An arginine in a loop of the target, a bacterial resolvase-like protein, sits between the heavy and light chains of the antibody Fv designed against it.

Target: MTGLKIGYARVSTTGQDLTAQREGLIAFGVHPDEVYVDHGLTGTNRTRPGLREALAAVRSGDTLVVTKLDRLARSLPDARNIADELTTKGVTLSIGGS

Starting Fv: VH: EVQLQESGPSLVKPSQTLSLTCSVTGDSVTNGFWNWIRKFPGNKLEYMGYIDHNGDTYYNPSLESRISITRDTSKNQYYLQLNSVTTEDTATYFCARDEEEVDFAYWGQGTTLTVSS VL: QAVVTQESALTTSPGETVTLTCRSSTGALNTGSNVNWVQEKPDHLFTGLIGGITNRAPGVPARFSGSLIGDKAALTITGAQTEDEAIYFCALRKGKNFVFGGGTKLTVL

Folding the sequences together gives this model.
């Protein structure tokens, strides 16, 4: 397949949550080198540089993978904006491996 | 069947701009991913970048801001521009096109460029 | 930066099965990797053989197959033929970029 799975994780400051999300993304077929991460304790990571890197890594035909929707979006309007950007790019969004 | 043919100069002087053309038959350059790859002396391949069906581009960071890939849909061609060439840019340049499940499925025959004063 | 490593040369005989490997310095390849195999014959004649680790390009003979073997991607030629003498490169996708291996010269004699 020419499509690549790009993983995105958003974690608290604890390392245990990161390990769990990485393992989940790997189980959904994301290579560890293609996992992008934001550390979000508070609003200090409002720009979400990990999500920007993930969106910069996908191209048409790829899949952006998250373990749960709330790792990707903080609100329904945010989820819609991200989904619209992915649709424009021809990128599939997979939540929980689907 | 998709066919690709590179054309351009065989010799360029250092500091000049290299401009290459890939002429495409058998499909439209508005369909799929259209790549540039180069092969250095010593059999090393380097991925340079693409232009896709939407006209969106990607450039290998190793080429910095020296590279530009464009297209002309009316001529069914896409182009490579590489600025400020040095002797290290001496290579054979290939255009290549992906299929749905296989990257770099079809290649042109290549065009050899020497950068020399 | 990932370094992609291949055998520099392999020798086989017509009718034999030969396997070429492709390894990444950044870690094990797995089912989430995107690995492509291309064949170069004399006079810069390149052809894509395999994409997405296992997917054969249209028109590629069935004797060519792609797989994972341990931590590596593999190109297997089952029943090699004299016309299979060529240089074989793998390309590992990383984001929008690709990293090519150094190529394996396959000799069939």
């Amino acid at each position: 397949m020419t499509g690549l799975k790009i993983g995105y994780a958003r974690v608290s400051t604890t390392g245990q949550d990161l390990t769990a999300q990485r393992e989940g993304l790997i189980a959904f077929g994301v290579h560890p080198d293609e996992v992008y991460v934001d550390h979000g304790l508070t609003g200090t990571n409002r720009t979400r540089p990990g999500l920007r890197e993930a969106l910069a890594a996908v191209r048409s035909g790829d899949t952006l993978v998250v373990t749960k929707l709330d790792r990707l979006a903080r609100s329904l309007p945010d989820a819609r904006n991200i989904a619209d950007e992915l649709t424009t790019k021809g990128v599939t969004l997979s939540i929980g491996g689907s | 069947e998709v066919q690709l043919q590179e054309s351009g100069p065989s010799l360029v002087k250092p500091s000049q701009t290299l401009s290459l053309t890939c002429s495409v038959t058998g499909d439209s350059v508005t369909n799929g991913f259209w790549n540039w790859i180069r092969k250095f002396p010593g059999n090393k391949l380097e991925y340079m970048g693409y232009i896709d069906h939407n006209g969106d581009t990607y450039y290998n960071p190793s080429l910095e801001s020296r590279i530009s890939i464009t297209r002309d849909t009316s001529k069914n061609q896409y182009y490579l521009q590489l600025n400020s060439v040095t002797t290290e840019d001496t290579a054979t340049y290939f255009c290549a096109r992906d299929e749905e499940e296989v990257d770099f499925a079809y290649w042109g025959q290549g065009t050899t460029l020497t950068v020399s004063s | 930066q990932a370094v992609v490593t291949q055998e520099s040369a392999l020798t086989t005989s017509p009718g034999e099965t030969v396997t070429l490997t492709c390894r990444s310095s950044t870690g094990a390849l797995n089912t989430g990797s995107n690995v492509n195999w291309v064949q170069e014959k004399p006079d810069h004649l390149f052809t894509g053989l395999i994409g997405g680790i296992t997917n054969r390009a249209p028109g590629v003979p069935a004797r060519f197959s792609g797989s994972l073997i341990g931590d590596k991607a593999a190109l297997t030629i089952t029943g090699a033929q004299t016309e299979d003498e060529a240089i074989y490169f793998c390309a590992l996708r990383k984001g929008k970029n690709f990293v090519f291996g150094g190529g394996t010269k396959l000799t069939v004699l």

Numbering is sequential along each chain. Every structure and binding outcome here is computed, with no experiment behind it.

That arginine, target R59, initially forms salt bridges with heavy D98 and D103 and lies against heavy F33 and Y50 and light R93 and K96. Each variant is compared with the parent sequence, the best design up to that point.

## Heavy position 50

Does heavy Y50M disrupt association with the target? No, predicted association is about the same, and the parent sequence stays. Methionine loses the tyrosine's packing on target R59, and heavy F33 leaves target S60. New light-chain contacts with target L4, K5 and A57 may compensate.

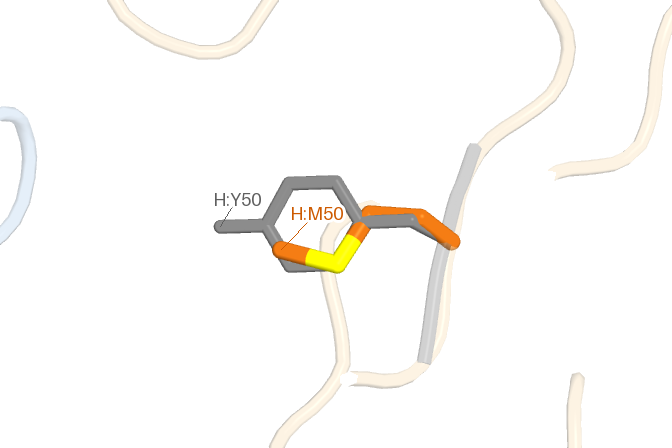
Heavy Y50M, old side chain gray and new orange, with the old binder laid onto the new pose and no target residue (blue in other close-ups) near enough to draw. These views use one predicted model apiece and draw its polar contacts as dashes; the discussion ignores those that don't recur across predictions.

## Light CDR1 and CDR2

Does light S33G/N34D/G52T weaken binding? Yes, greatly, by prediction, so it is dropped. S33 grazes target H31, N34 grazes target T2 and L4, and G52 makes no lasting contact. The variant has no reliable pose, and no single swap can be blamed.

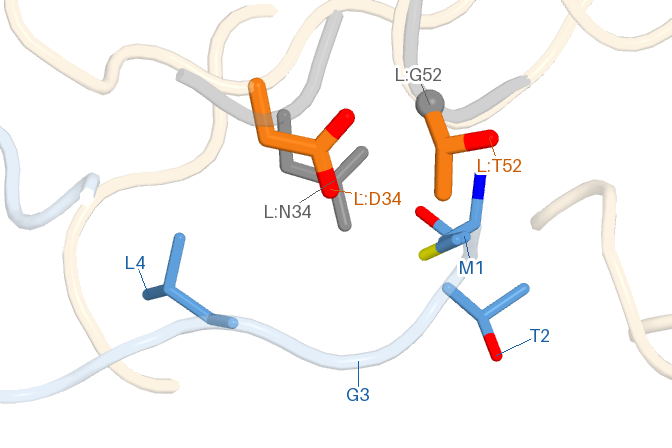
Light N34D/G52T on the parent's pose, beside target M1, T2, G3 and L4.

## Light position 55

How does light N55D affect binding? Negatively, the prediction says, and it is discarded. The variant finds no dependable pose, yet N55 has no stable target contact to lose, so contacts leave this unexplained.

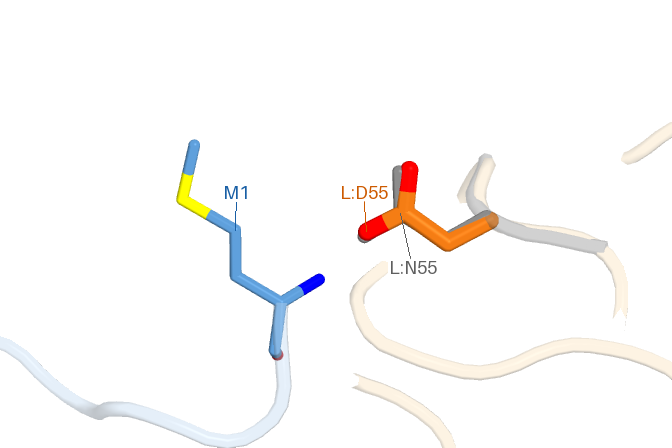
Light N55D on the parent's pose, near target M1.

## Light position 32

Would light G32A bind more weakly than the parent sequence, or more strongly? More strongly, as modelled, and it becomes the parent. Glycine only brushes target L4, G29 and H31, whereas alanine packs against H31, and light K96 also settles against target A56. The added methyl probably fills a small gap.

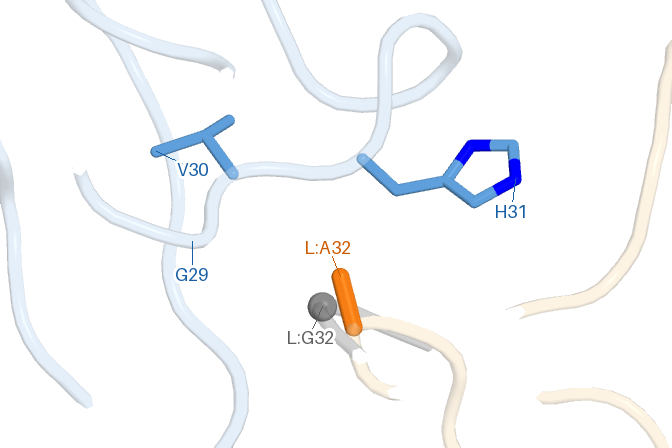
Light G32A with target G29, V30 and H31.

## Heavy CDR2 and light CDR3

How does heavy H53N with light R93K alter the interaction? The predicted interaction is sharply diminished, and neither swap is kept. H53 merely skims target S60, but R93 rests on target L4 and R59 and forms a salt bridge with D62. No convincing pose remains. Lysine keeps the charge but lacks arginine's broad, flat tip, a plausible cause that this pairing cannot isolate.

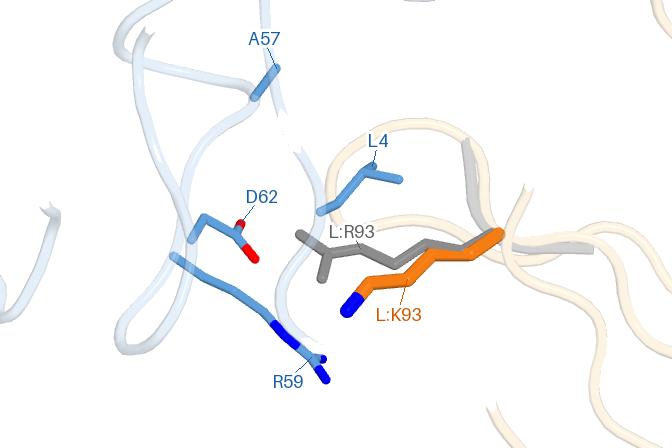
Light R93K on the parent's pose, with target L4, A57, R59 and D62.

## Light position 30

Does light N30L disrupt association? Yes, severely in the prediction, so it is rejected. N30 has only glancing contact with target H31, which hardly explains the loss of a reliable pose. A larger, nonpolar side chain may suit this loop poorly.

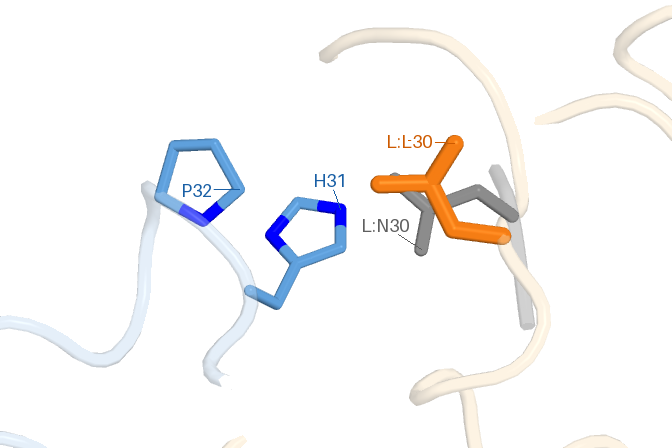
Light N30L near target H31 and P32.

## Light position 33

Does light S33T weaken binding? Yes, it is predicted to, and serine stays. Both residues just graze target H31, so the contacts offer no explanation, though threonine's branching might strain the loop.

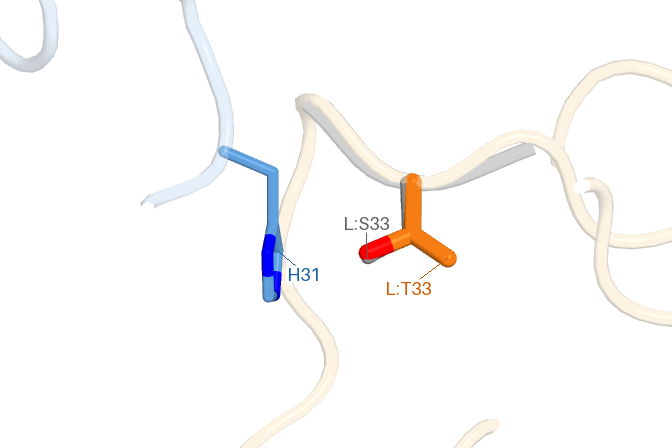
Light S33T beside target H31.

## Heavy position 52

What is the impact of heavy D52R on binding? Strongly negative, as computed, and the parent sequence stands. D52 holds no lasting target contact, yet the variant cannot be placed reliably. A long cation may be unwelcome near target K89.

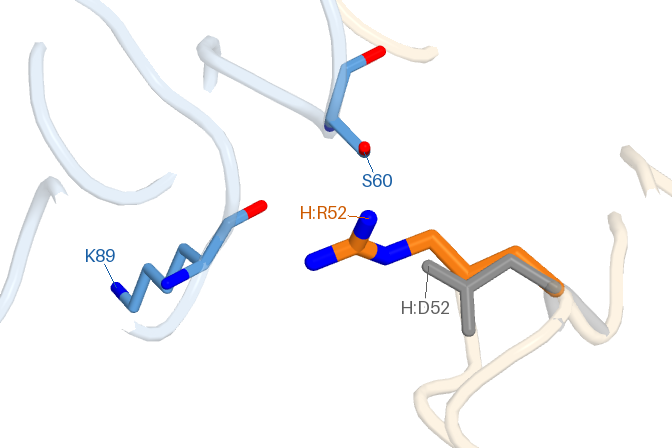
Heavy D52R on the parent's pose, near target S60 and K89.

## Light position 54

Would light T54S bind more weakly or more strongly? Probably neither; predicted binding is roughly equal, and the swap is not adopted. Neither residue engages the target, so the lost methyl seems to matter little.

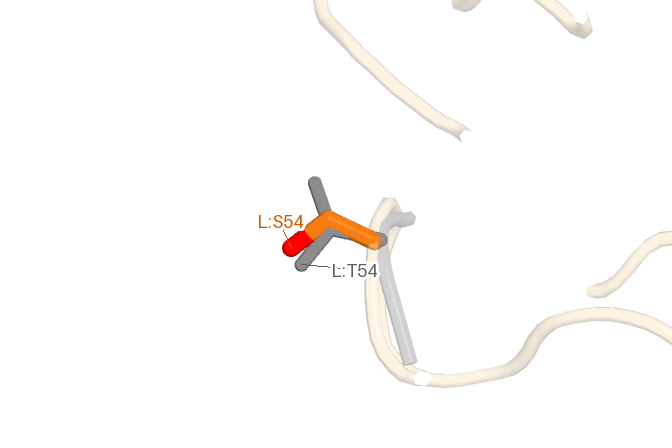
Light T54S, with no target residue close enough to show.

## Heavy and light CDR3

How does heavy E99D with light K96R alter the interaction? The modelled interaction is enhanced, and both swaps join the parent sequence. Heavy 99 has no steady target contact either way. Light R96 keeps lysine's hydrogen bond to the target A56 backbone and its packing on A57, V58 and R59. It packs less on A56 but adds a backbone-to-backbone hydrogen bond with A57, while heavy D98 loses its salt bridge to R59. A better fit along this backbone is plausible, but neither swap is tested alone.

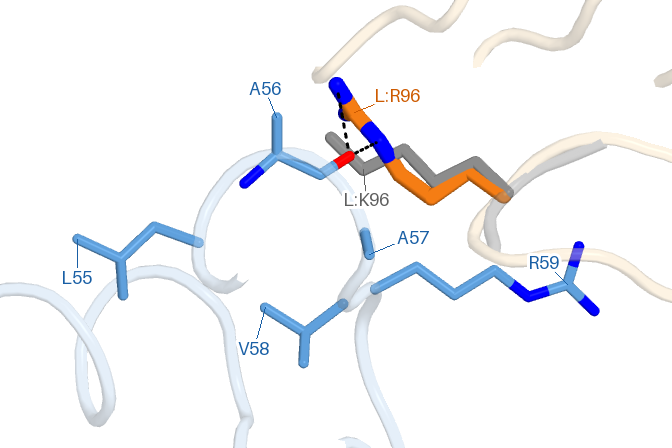
Light K96R along target L55, A56, A57, V58 and R59.

## Heavy CDR1 and CDR2

Does heavy F33D/H53G/N54H disrupt association? Yes, predicted association falls steeply, and the set is discarded. In the parent, F33 packs on target R59 and S60, H53 now hydrogen-bonds to S60, and N54 brushes target T88. The variant has no credible pose. Removing both rings may leave the target loop unsupported, though the effects cannot be separated.

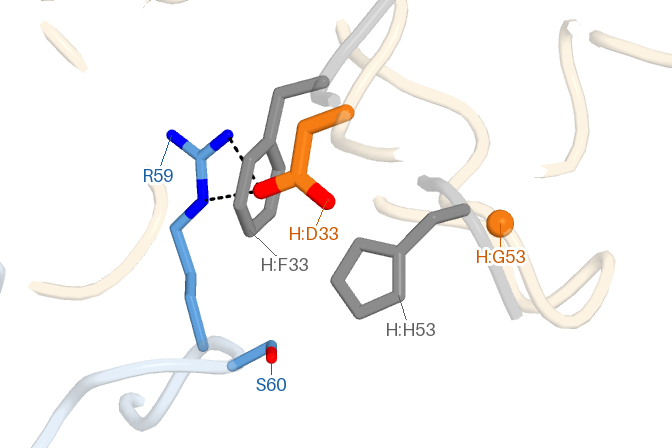
Heavy F33D/H53G with target R59 and S60.

## Light positions 93 and 95

Does light R93K/G95F weaken binding? Yes, by a wide predicted margin, so the parent sequence stays. R93 bridges to target D62, and G95 makes a backbone hydrogen bond with target E34. No reliable pose survives. R93K again accompanies a large loss, but phenylalanine could also distort a turn that needs glycine.

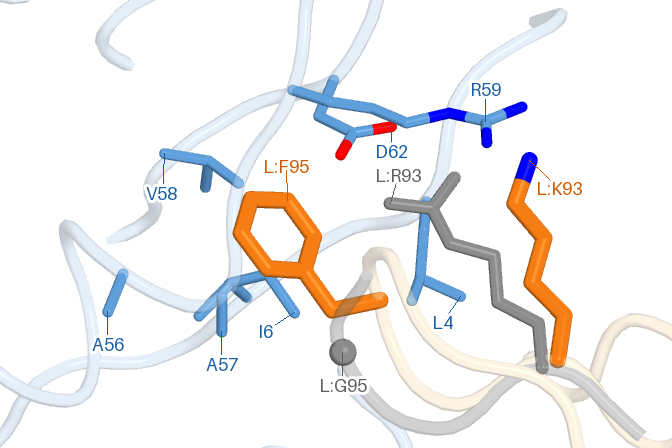
Light R93K/G95F on the parent's pose, with target L4, I6, A56 to R59, and D62.

## CDR1 of both chains

How does heavy F33V with light A32L affect binding? Very negatively, as modelled, and both are dropped. F33 lies against target R59 and S60, and A32 against target H31; the variant cannot be placed with confidence. Valine may be too small for the first spot, or leucine too large for the second.

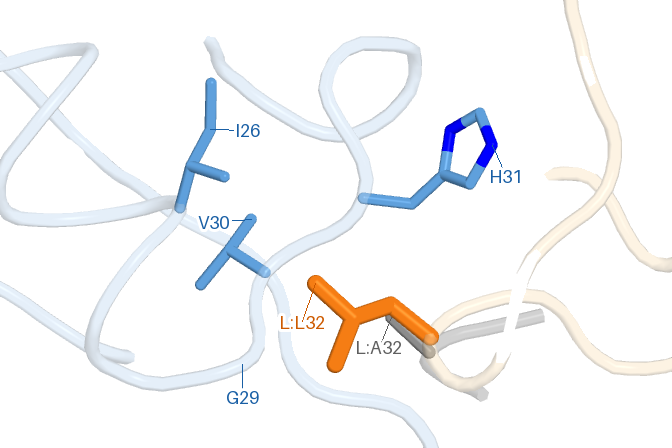
Light A32L on the parent's pose, with target I26, G29, V30 and H31.

## Position 33 of both chains

Would heavy F33I with light S33N bind more weakly or more strongly? Much more weakly, by prediction, and neither is retained. The pose becomes uncertain once the ring on target R59 and S60 and the serine by H31 are replaced. Aromatic rings pack well against arginine, as isoleucine may not, but light 33 is itself sensitive.

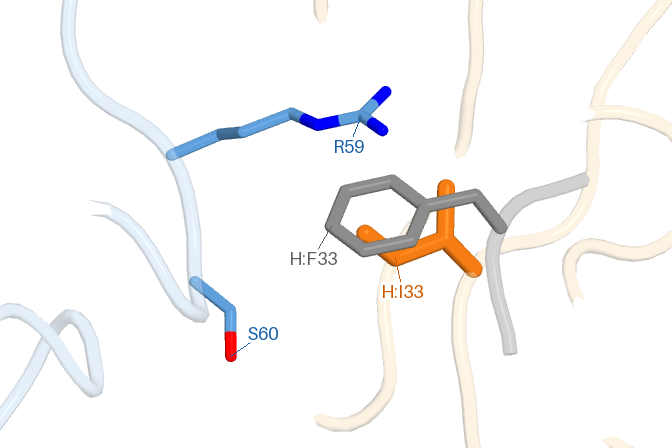
Heavy F33I beside target R59 and S60.

## Heavy 54 and 103, light 30

How does heavy N54H/D103S with light N30T alter the interaction? It is enhanced in the prediction, giving a new parent sequence. Heavy 54 shifts from brushing target T88 to brushing S60 and K89. S103 gives up the salt bridge to target R59, and heavy D98 regains its own, suggesting that one acidic partner suffices. Light T30 still grazes target H31 and, unlike leucine, remains small and polar. The gain belongs to the swaps together.

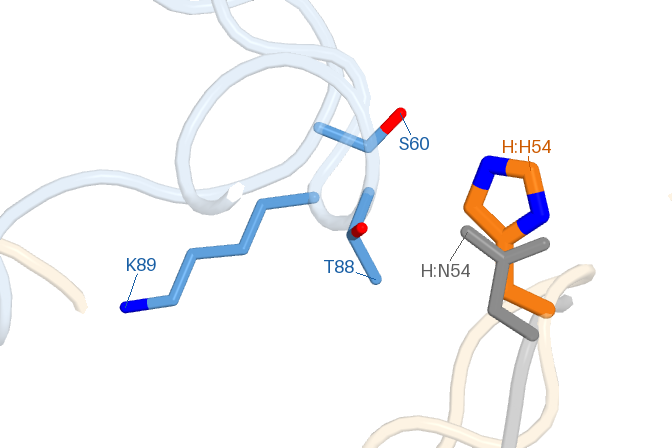
Heavy N54H near target S60, T88 and K89.

## Light position 29

Does light L29M disrupt association? No, computed association is essentially unchanged, and the parent sequence stays. Methionine loses leucine's faint contact with target H31, which apparently contributes little.

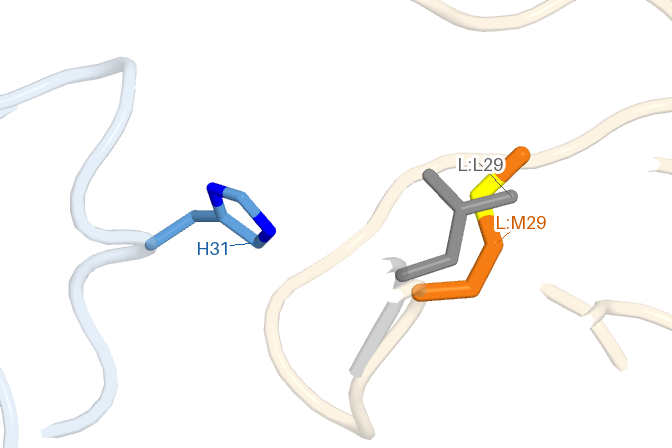
Light L29M near target H31.

## What the target wants

The best design carries heavy N54H/E99D/D103S and light N30T/G32A/K96R, and is predicted to bind far better than the starting Fv, in a confidently modelled pose.

Final Fv: VH: EVQLQESGPSLVKPSQTLSLTCSVTGDSVTNGFWNWIRKFPGNKLEYMGYIDHHGDTYYNPSLESRISITRDTSKNQYYLQLNSVTTEDTATYFCARDDEEVSFAYWGQGTTLTVSS VL: QAVVTQESALTTSPGETVTLTCRSSTGALTTASNVNWVQEKPDHLFTGLIGGITNRAPGVPARFSGSLIGDKAALTITGAQTEDEAIYFCALRKGRNFVFGGGTKLTVL

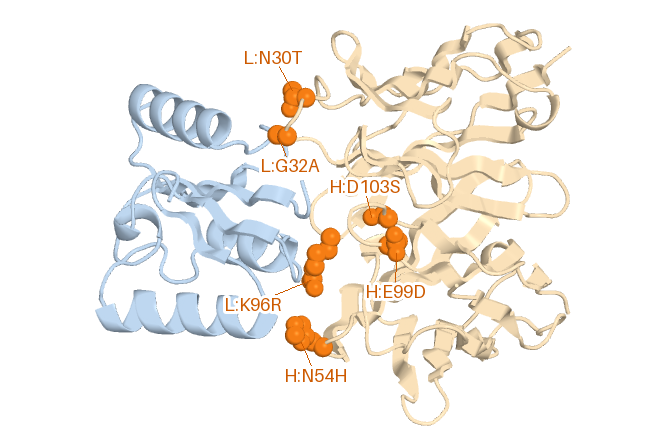
The final complex, target pale blue and binder pale orange, with side chains that differ from the start as orange spheres.

The predictions favor surrounding target R59 with an aromatic ring at heavy 33, an acid at heavy 98 and arginines at light 93 and 96. Those arginines also reach target D62 and the A56 backbone, respectively. Heavy H53 hydrogen-bonds to target S60, while heavy Y50 can give way to methionine.

Target H31 favors alanine at light 32, with small polar residues nearby: serine at light 33, and threonine or asparagine at light 30. Light T26 and K94 hold target D33, light G95 meets E34, and heavy E101 rests on M1 and T2.

The predictions argue against light N30L, S33T and N55D, and heavy D52R. Replacing heavy F33 or light R93 also looks risky, although both are only ever changed alongside other residues.